Student: The target is large ribosomal subunit protein eL30: MAKKSKKNAGDNINAKLQLVMKSGKYQFGRKSCLKALRTGKGKLVVVSSNCPPIQRSVIEYYAMLSKCGVHDYHGDNNDLGTACGKLFRISCLIITDVGDSDIIKTNE

The starting nanobody, numbered sequentially along its chain, is: EVQLVESGGGLVQPGRSLTLSCAASGFTVSDAIVGWYRQAPGKQRELVAAIVLEVTIWADSVKGRFTISRDNAKNSIYLQMNSLRPEDTALYYCAALDEDSDTYYWGQGTQVTVSS

In silico complex, binder last:
Amino acid sequence: MAKKSKKNAGDNINAKLQLVMKSGKYQFGRKSCLKALRTGKGKLVVVSSNCPPIQRSVIEYYAMLSKCGVHDYHGDNNDLGTACGKLFRISCLIITDVGDSDIIKTNE
Amino acid sequence: EVQLVESGGGLVQPGRSLTLSCAASGFTVSDAIVGWYRQAPGKQRELVAAIVLEVTIWADSVKGRFTISRDNAKNSIYLQMNSLRPEDTALYYCAALDEDSDTYYWGQGTQVTVSS
Repeated sequence: MAKKSKKNAGDNINAKLQLVMKSGKYQFGRKSCLKALRTGKGKLVVVSSNCPPIQRSVIEYYAMLSKCGVHDYHGDNNDLGTACGKLFRISCLIITDVGDSDIIKTNE
Repeated sequence: EVQLVESGGGLVQPGRSLTLSCAASGFTVSDAIVGWYRQAPGKQRELVAAIVLEVTIWADSVKGRFTISRDNAKNSIYLQMNSLRPEDTALYYCAALDEDSDTYYWGQGTQVTVSS
């Protein structure tokens, strides 16, 4: 049986996202993510595993220009929506203020 | 219904140029994310170039050689391919992304073959 990382790699990111939802600032969806990236307000963008390739490519371009990290969520847009405590699918979200969360590490 | 129809493919010699066209119906190209992908035999489909509003993105392998453009009056997008190489041989697909549903549409593809 392959060694499973602590229950934690997926759970840990979900907990950090939930803390952002409680204490930080964020936006969901392609237009909001691109707007925040273009204006330099993004700290981290999170994309689902099924984020369309064109959408991912544009997000990565703008994130590089604005020094915003891009996190590839290990789950589809249903999973990411659930992780954020929402009843809708999320293909991408952008965090503009992490609040109390340590979701962004200095090694980005 | 959304339809994307590619044209302009063919057999060309290395170093030559070719322009691909994609006529769109069922949506307005100025309001969508649109682009070109290609798939070589035995390989996965890969992004070649895309337009989102005023931003253009290219694969590293084609940067400086290919130009994507759009003509809103004709509701079409184009791929100008210069300095073609044998590795550019592929089936080229036009693609569009519906803003509201994340639904992704493909054309049927047009073949580009670069060979002596």

Tutor: Binding is judged here from predicted structures, so structures and outcomes alike are computed rather than measured.

Student: The first trial makes G35W in the binder's CDR1 and D102L in CDR3. The start has no reliable pose, so their original contacts are unknown. Is my colleague right to expect poorer binding?

Tutor: Yes, predicted binding is poorer. The variant has no reliable pose either, and neither substitution can be singled out. The start remains the parent sequence.

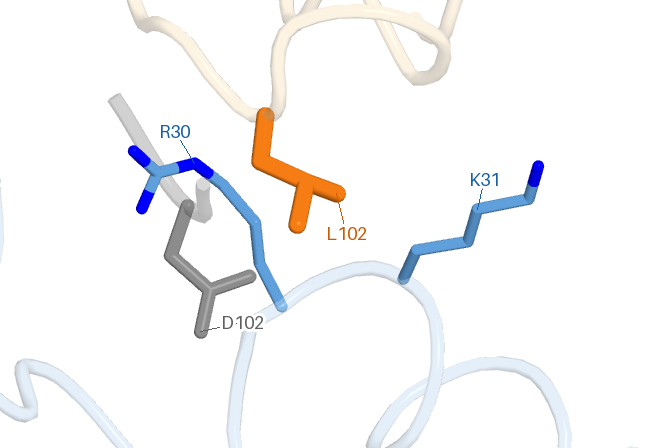
D102L near target R30 and K31, with the old binder overlaid on the new pose, the old side chain gray, the new orange and target residues blue. Dashes in these pictures mark polar contacts in a single prediction; some don't hold up in repeat predictions, and the text doesn't count them.

Student: Can I order D102Y with Y104D, both in CDR3, without worrying about losing binding?

Tutor: No, binding is predicted to drop. The loop keeps its net charge, but the pose is too uncertain to explain the loss.

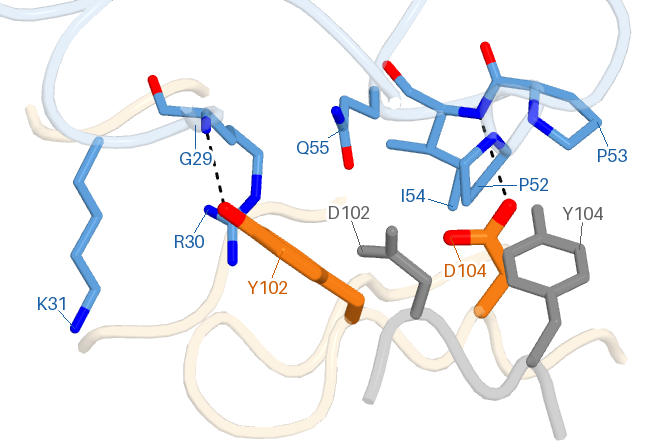
D102Y and Y104D near target G29 to K31 and P52 to Q55.

Student: Quick sanity check on D102M alone: gain, loss, or wash?

Tutor: A predicted loss, again without a dependable pose. Each variant lacking D102 has fared worse, hinting that its carboxylate is useful.

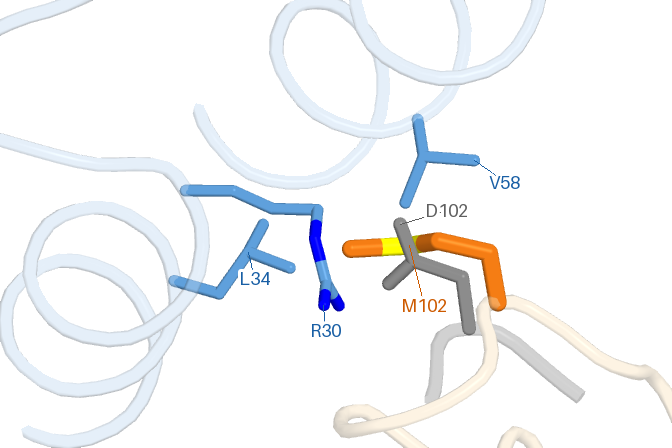
D102M near target R30, L34 and V58, with the old binder overlaid on the new pose.

Student: Does G35V, in CDR1, make the association less stable?

Tutor: Yes, the modelled association is less stable. Valine adds bulk and restricts the backbone, but there are no trustworthy contacts to show whether either matters.

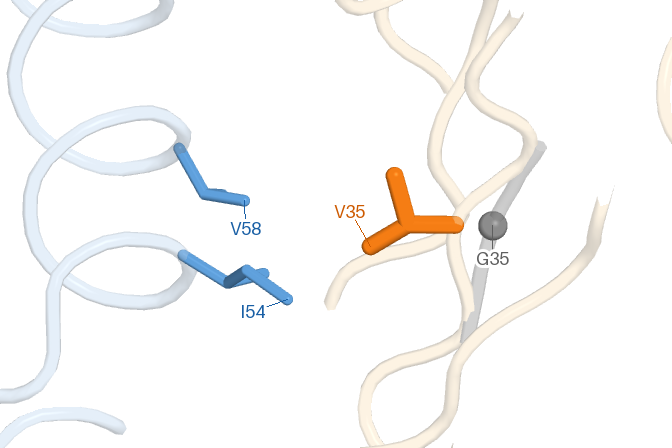
G35V near target I54 and V58, with the old binder overlaid on the new pose.

Student: My colleague thinks A95Y, at the base of CDR3, weakens binding. What is your opinion?

Tutor: The prediction agrees. The binder's placement stays uncertain, leaving the cause open.

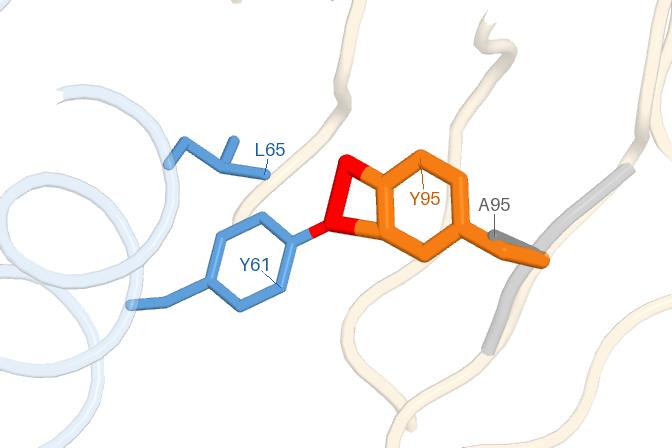
A95Y near target Y61 and L65, with the old binder overlaid on the new pose.

Student: V55D replaces a CDR2 valine whose contacts are also unknown. Can I order it without losing binding?

Tutor: Yes, predicted binding improves greatly. The binder now has a credible pose, with D55 resting against target R38 and hydrogen bonding to target Y62. A carboxylate can accept that bond, unlike valine, and probably suits the positive charge nearby. V55D joins the parent sequence.

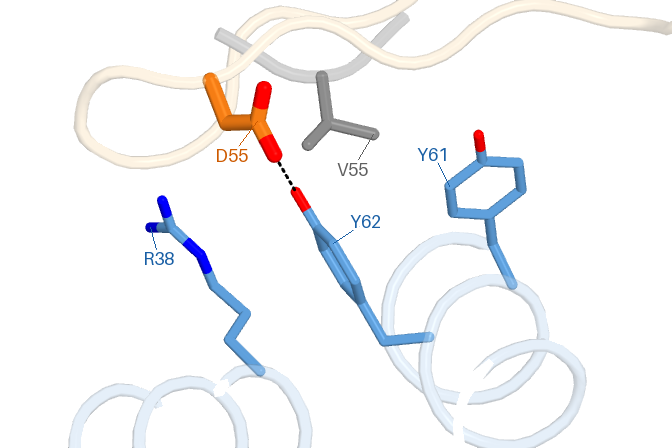
V55D near target R38, Y61 and Y62.

Student: Next come W58Y and Y104F. Binder W58 grazes target Y61, while Y104 lies against target P52 and P53. Gain, loss, or wash?

Tutor: A predicted gain, and both are carried forward. Y58 still only grazes target Y61, while F104 keeps both prolines and adds target I54. Dropping the hydroxyl may suit this nonpolar patch, though either substitution could be responsible.

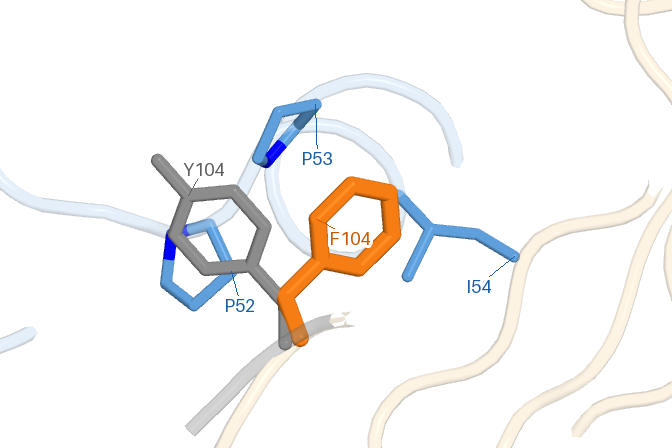
Y104F near target P52, P53 and I54.

Student: D98, in CDR3, has no lasting contact with the target. Does D98L destabilize the association?

Tutor: Yes, computed stability falls. L98 finds no steady partner either, and binder D55 loses its packing against target R38. The effect may be indirect, perhaps through loop shape.

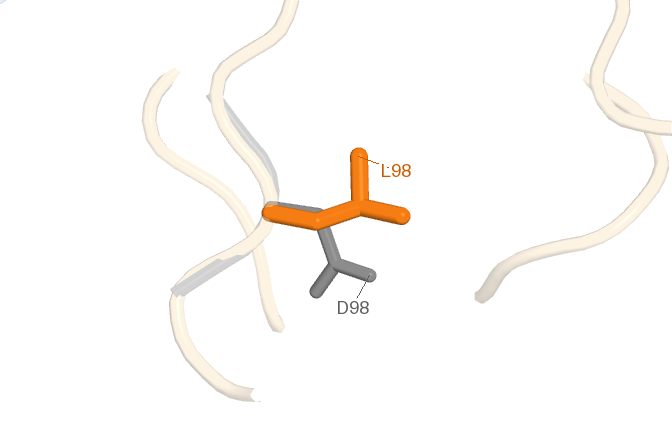
D98L, with no target residue close enough to draw.

Student: Binder L97 sits against target R30, P52 and I54. Does L97D bind more poorly, as my colleague suspects?

Tutor: Yes, far more poorly in the prediction, with no reliable pose left. Aspartate is shorter and charged, so it probably cannot replace leucine's nonpolar packing, even with an arginine nearby.

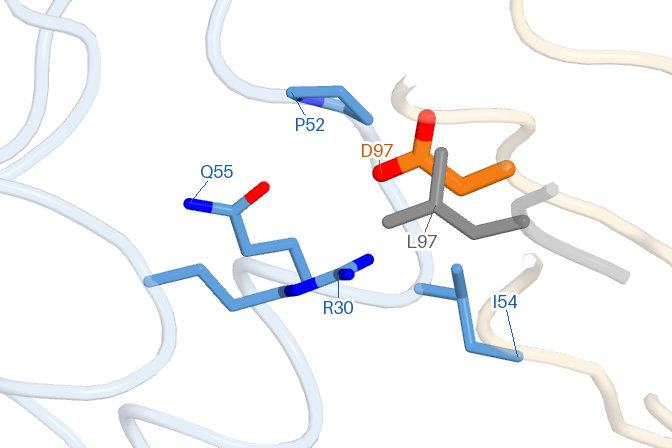
L97D near target R30, P52, I54 and Q55.

Student: In CDR2, L53 touches target L34 and R38, and I57 touches target V58, Y61 and Y62. Is L53Q with I57F safe to order?

Tutor: No, expected binding drops sharply and the pose becomes uncertain. Glutamine adds polarity and phenylalanine may crowd the target helix, but their effects cannot be separated.

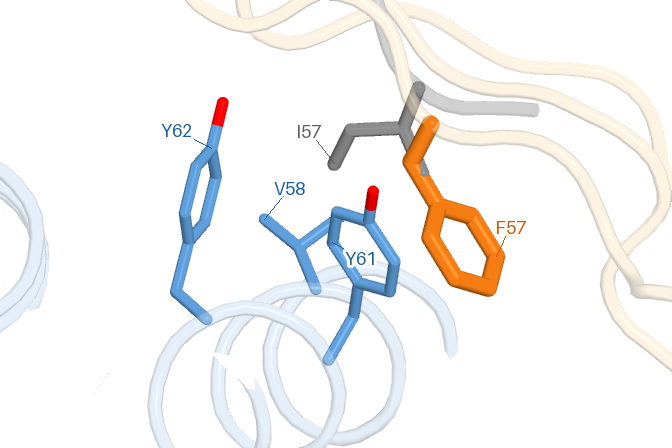
I57F near target V58, Y61 and Y62.

Student: Binder F104 covers target P52, P53 and I54. Is F104W a gain, loss, or wash?

Tutor: A large predicted loss, leaving no convincing pose. Tryptophan's double ring may be too big for this patch.

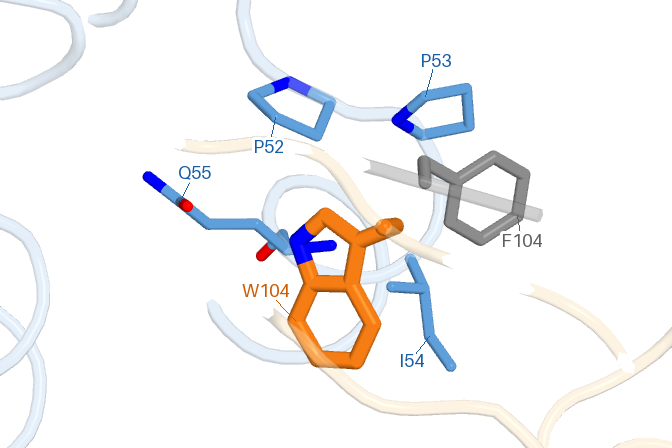
F104W near target P52 to Q55.

Student: Binder I57 meets target V58, Y61 and Y62, and binder D102 forms a salt bridge with target R30. Do I57R and D102L together make the association less stable?

Tutor: Yes, it is predicted to be much less stable, and the binder cannot be placed reliably. One substitution puts charge on a largely hydrophobic surface, and the other removes an arginine's partner. Either could be costly.

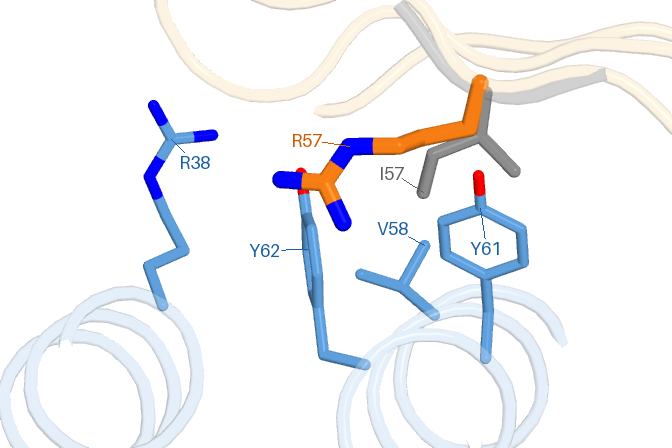
I57R near target R38, V58, Y61 and Y62, with the variant overlaid on the earlier pose.

Student: V34, in CDR1, just brushes target I54, while F104 covers target P52 to I54. My colleague expects V34M with F104D to bind more poorly. Do you?

Tutor: Yes, modelled binding is far weaker. M34 has no steady contact, while D104 still touches the same patch. Binder L97 gains target Q55, but binder E99 and D102 lose their salt bridges to target R30, with E99 turning to target K31. The added charge may rearrange CDR3, though V34M could contribute.

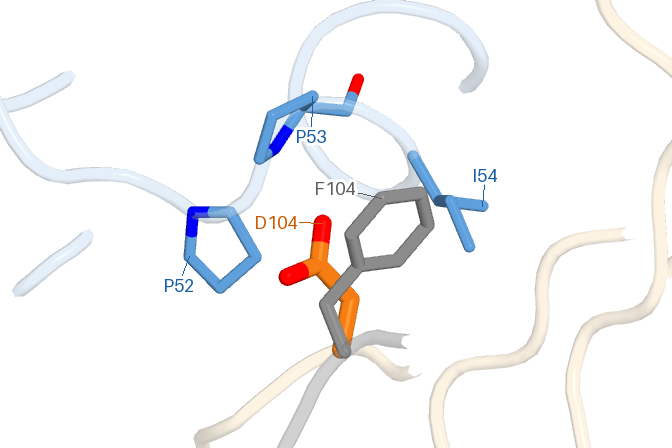
F104D near target P52, P53 and I54.

Student: Binder L53 leans on target L34 and R38. Can I order L53Y without sacrificing binding?

Tutor: Yes, binding is predicted to improve, and L53Y enters the parent sequence. Y53 lies against target K31 instead, while binder V52 loses contact with target Y62. An aromatic ring can pack well along a lysine, which may outweigh the lost contacts.

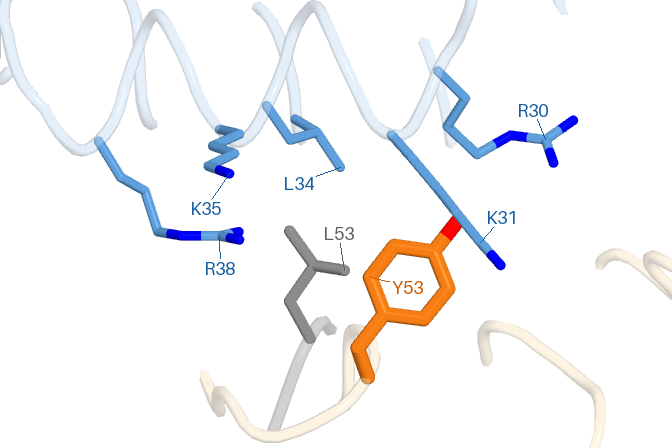
L53Y near target R30, K31, L34, K35 and R38.

Student: Next door, binder V52 contacts target V58. Quick check on V52I: gain, loss, or wash?

Tutor: A large computed loss, although I52 keeps target V58 and adds target L34. The contacts do not explain it; perhaps the space is too tight for an extra carbon.

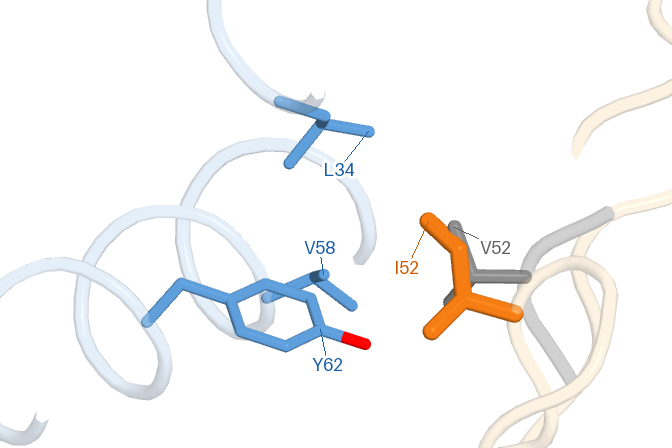
V52I near target L34, V58 and Y62.

Student: Does L97Q, replacing the leucine against target R30, P52 and I54, loosen the association?

Tutor: Yes, predicted stability falls steeply. Q97 keeps target P52 and touches and hydrogen bonds to target Q55, but leaves the other partners. Binder Y37 loses its bond to the target I54 backbone, and binder D102 its bridge to target R30. As with aspartate, polarity seems a poor trade for leucine's packing.

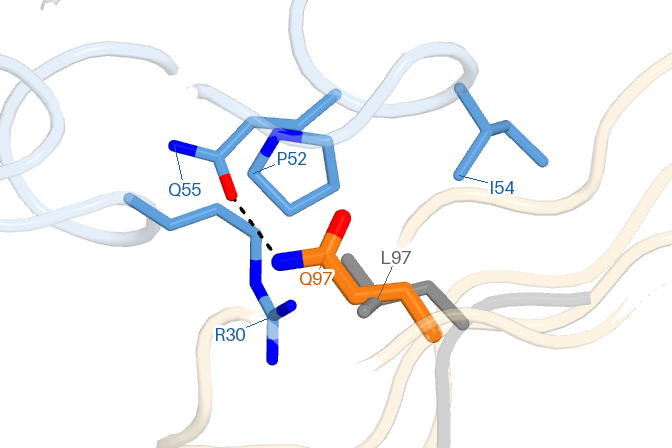
L97Q near target R30, P52, I54 and Q55.

Student: A50, in CDR2, scarcely reaches target I54 and V58. Is my colleague right that A50Y binds more poorly?

Tutor: Yes, predicted binding is far poorer, with no dependable pose. There may be no room for a ring where alanine sits.

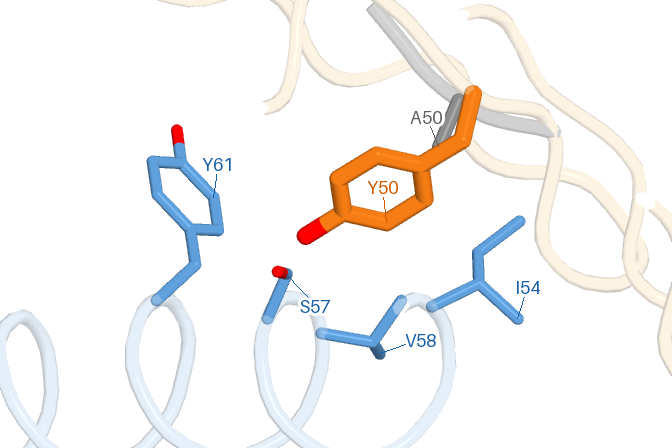
A50Y near target I54, S57, V58 and Y61.

Student: In the current parent sequence, F104 rests on target P53 and I54. Can I safely order F104D alone?

Tutor: No, binding is expected to fall sharply. D104 touches target P52 and I54 and hydrogen bonds to the latter's backbone. Binder A95 gains target I54 and binder L97 gains target Q55, while binder L47 loses target S57. These gains probably cannot repay removing the ring and partly burying a charge.

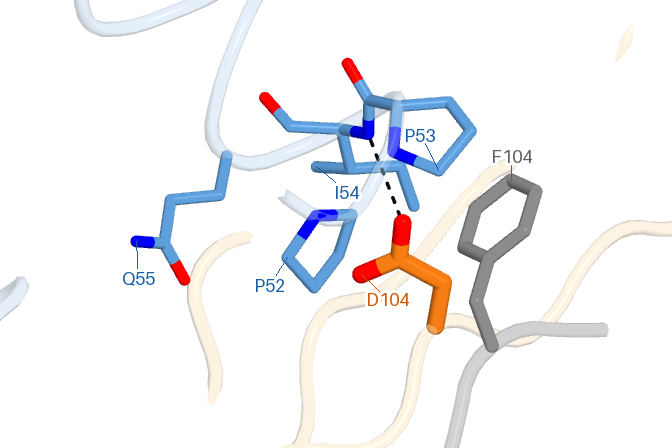
F104D near target P52 to Q55.

Student: Binder Y53 lies on target K31, and L97 on target R30, P52 and I54. Y53E with L97E: gain, loss, or wash?

Tutor: A large predicted loss, despite new contacts. E53 forms a salt bridge with target R30, while binder D102 loses its own. E97 touches target P52 to I54 and hydrogen bonds to target Q55 and the backbone of I54 and Q55. Binder I33 and A95 gain target Q55 and I54 respectively, and binder K63 hydrogen bonds to target Y61. Burying charge at position 97 may cost more than these return, but Y53E could share the blame.

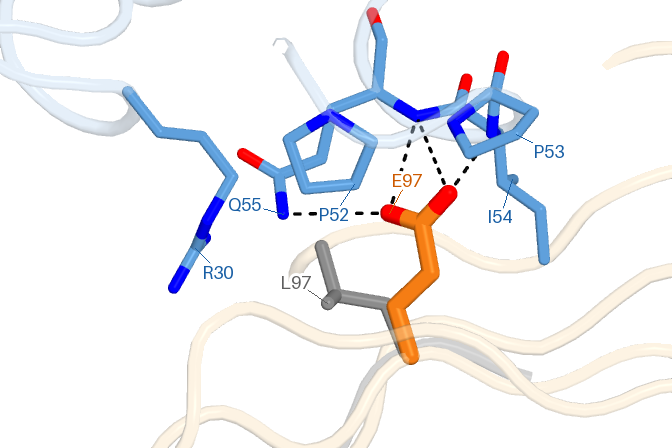
L97E near target R30 and P52 to Q55.

Student: Which design comes out best overall?

Tutor: The one carrying L53Y, V55D, W58Y and Y104F. It is predicted to bind far better than the start, with moderate confidence in its interface: EVQLVESGGGLVQPGRSLTLSCAASGFTVSDAIVGWYRQAPGKQRELVAAIVYEDTIYADSVKGRFTISRDNAKNSIYLQMNSLRPEDTALYYCAALDEDSDTFYWGQGTQVTVSS

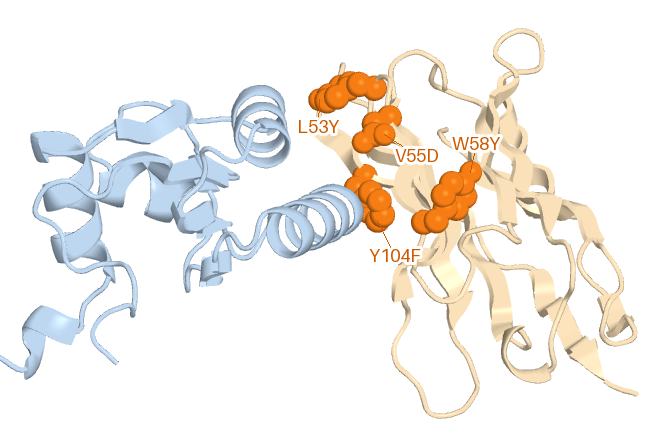
The final complex, with the target pale blue, the binder pale orange and side chains that differ from the start as orange spheres.

Student: So what does this target want from a binder?

Tutor: The predictions favor snug nonpolar packing from target P52 along the following helix. Binder L97 and F104 cover the patch from target P52 to I54, helped by binder I33, while binder V52 meets target V58 and binder I57 meets target V58, Y61 and Y62. In the framework, Y37 hydrogen bonds to target S57 and the backbone of target P53 and I54, with L47 and W106 packing nearby.

Around that core, they favor acidic side chains at binder 99 and 102 for target R30, an aspartate at 55 for target Y62, and a tyrosine at 53 for target K31. They disfavor extra bulk at binder 35, 50, 52 and 95, polar residues at 97, aspartate or tryptophan at 104, and hydrophobic replacements for D98 or D102. Added hydrogen bonds do not rescue predicted binding when they come at the expense of the nonpolar core.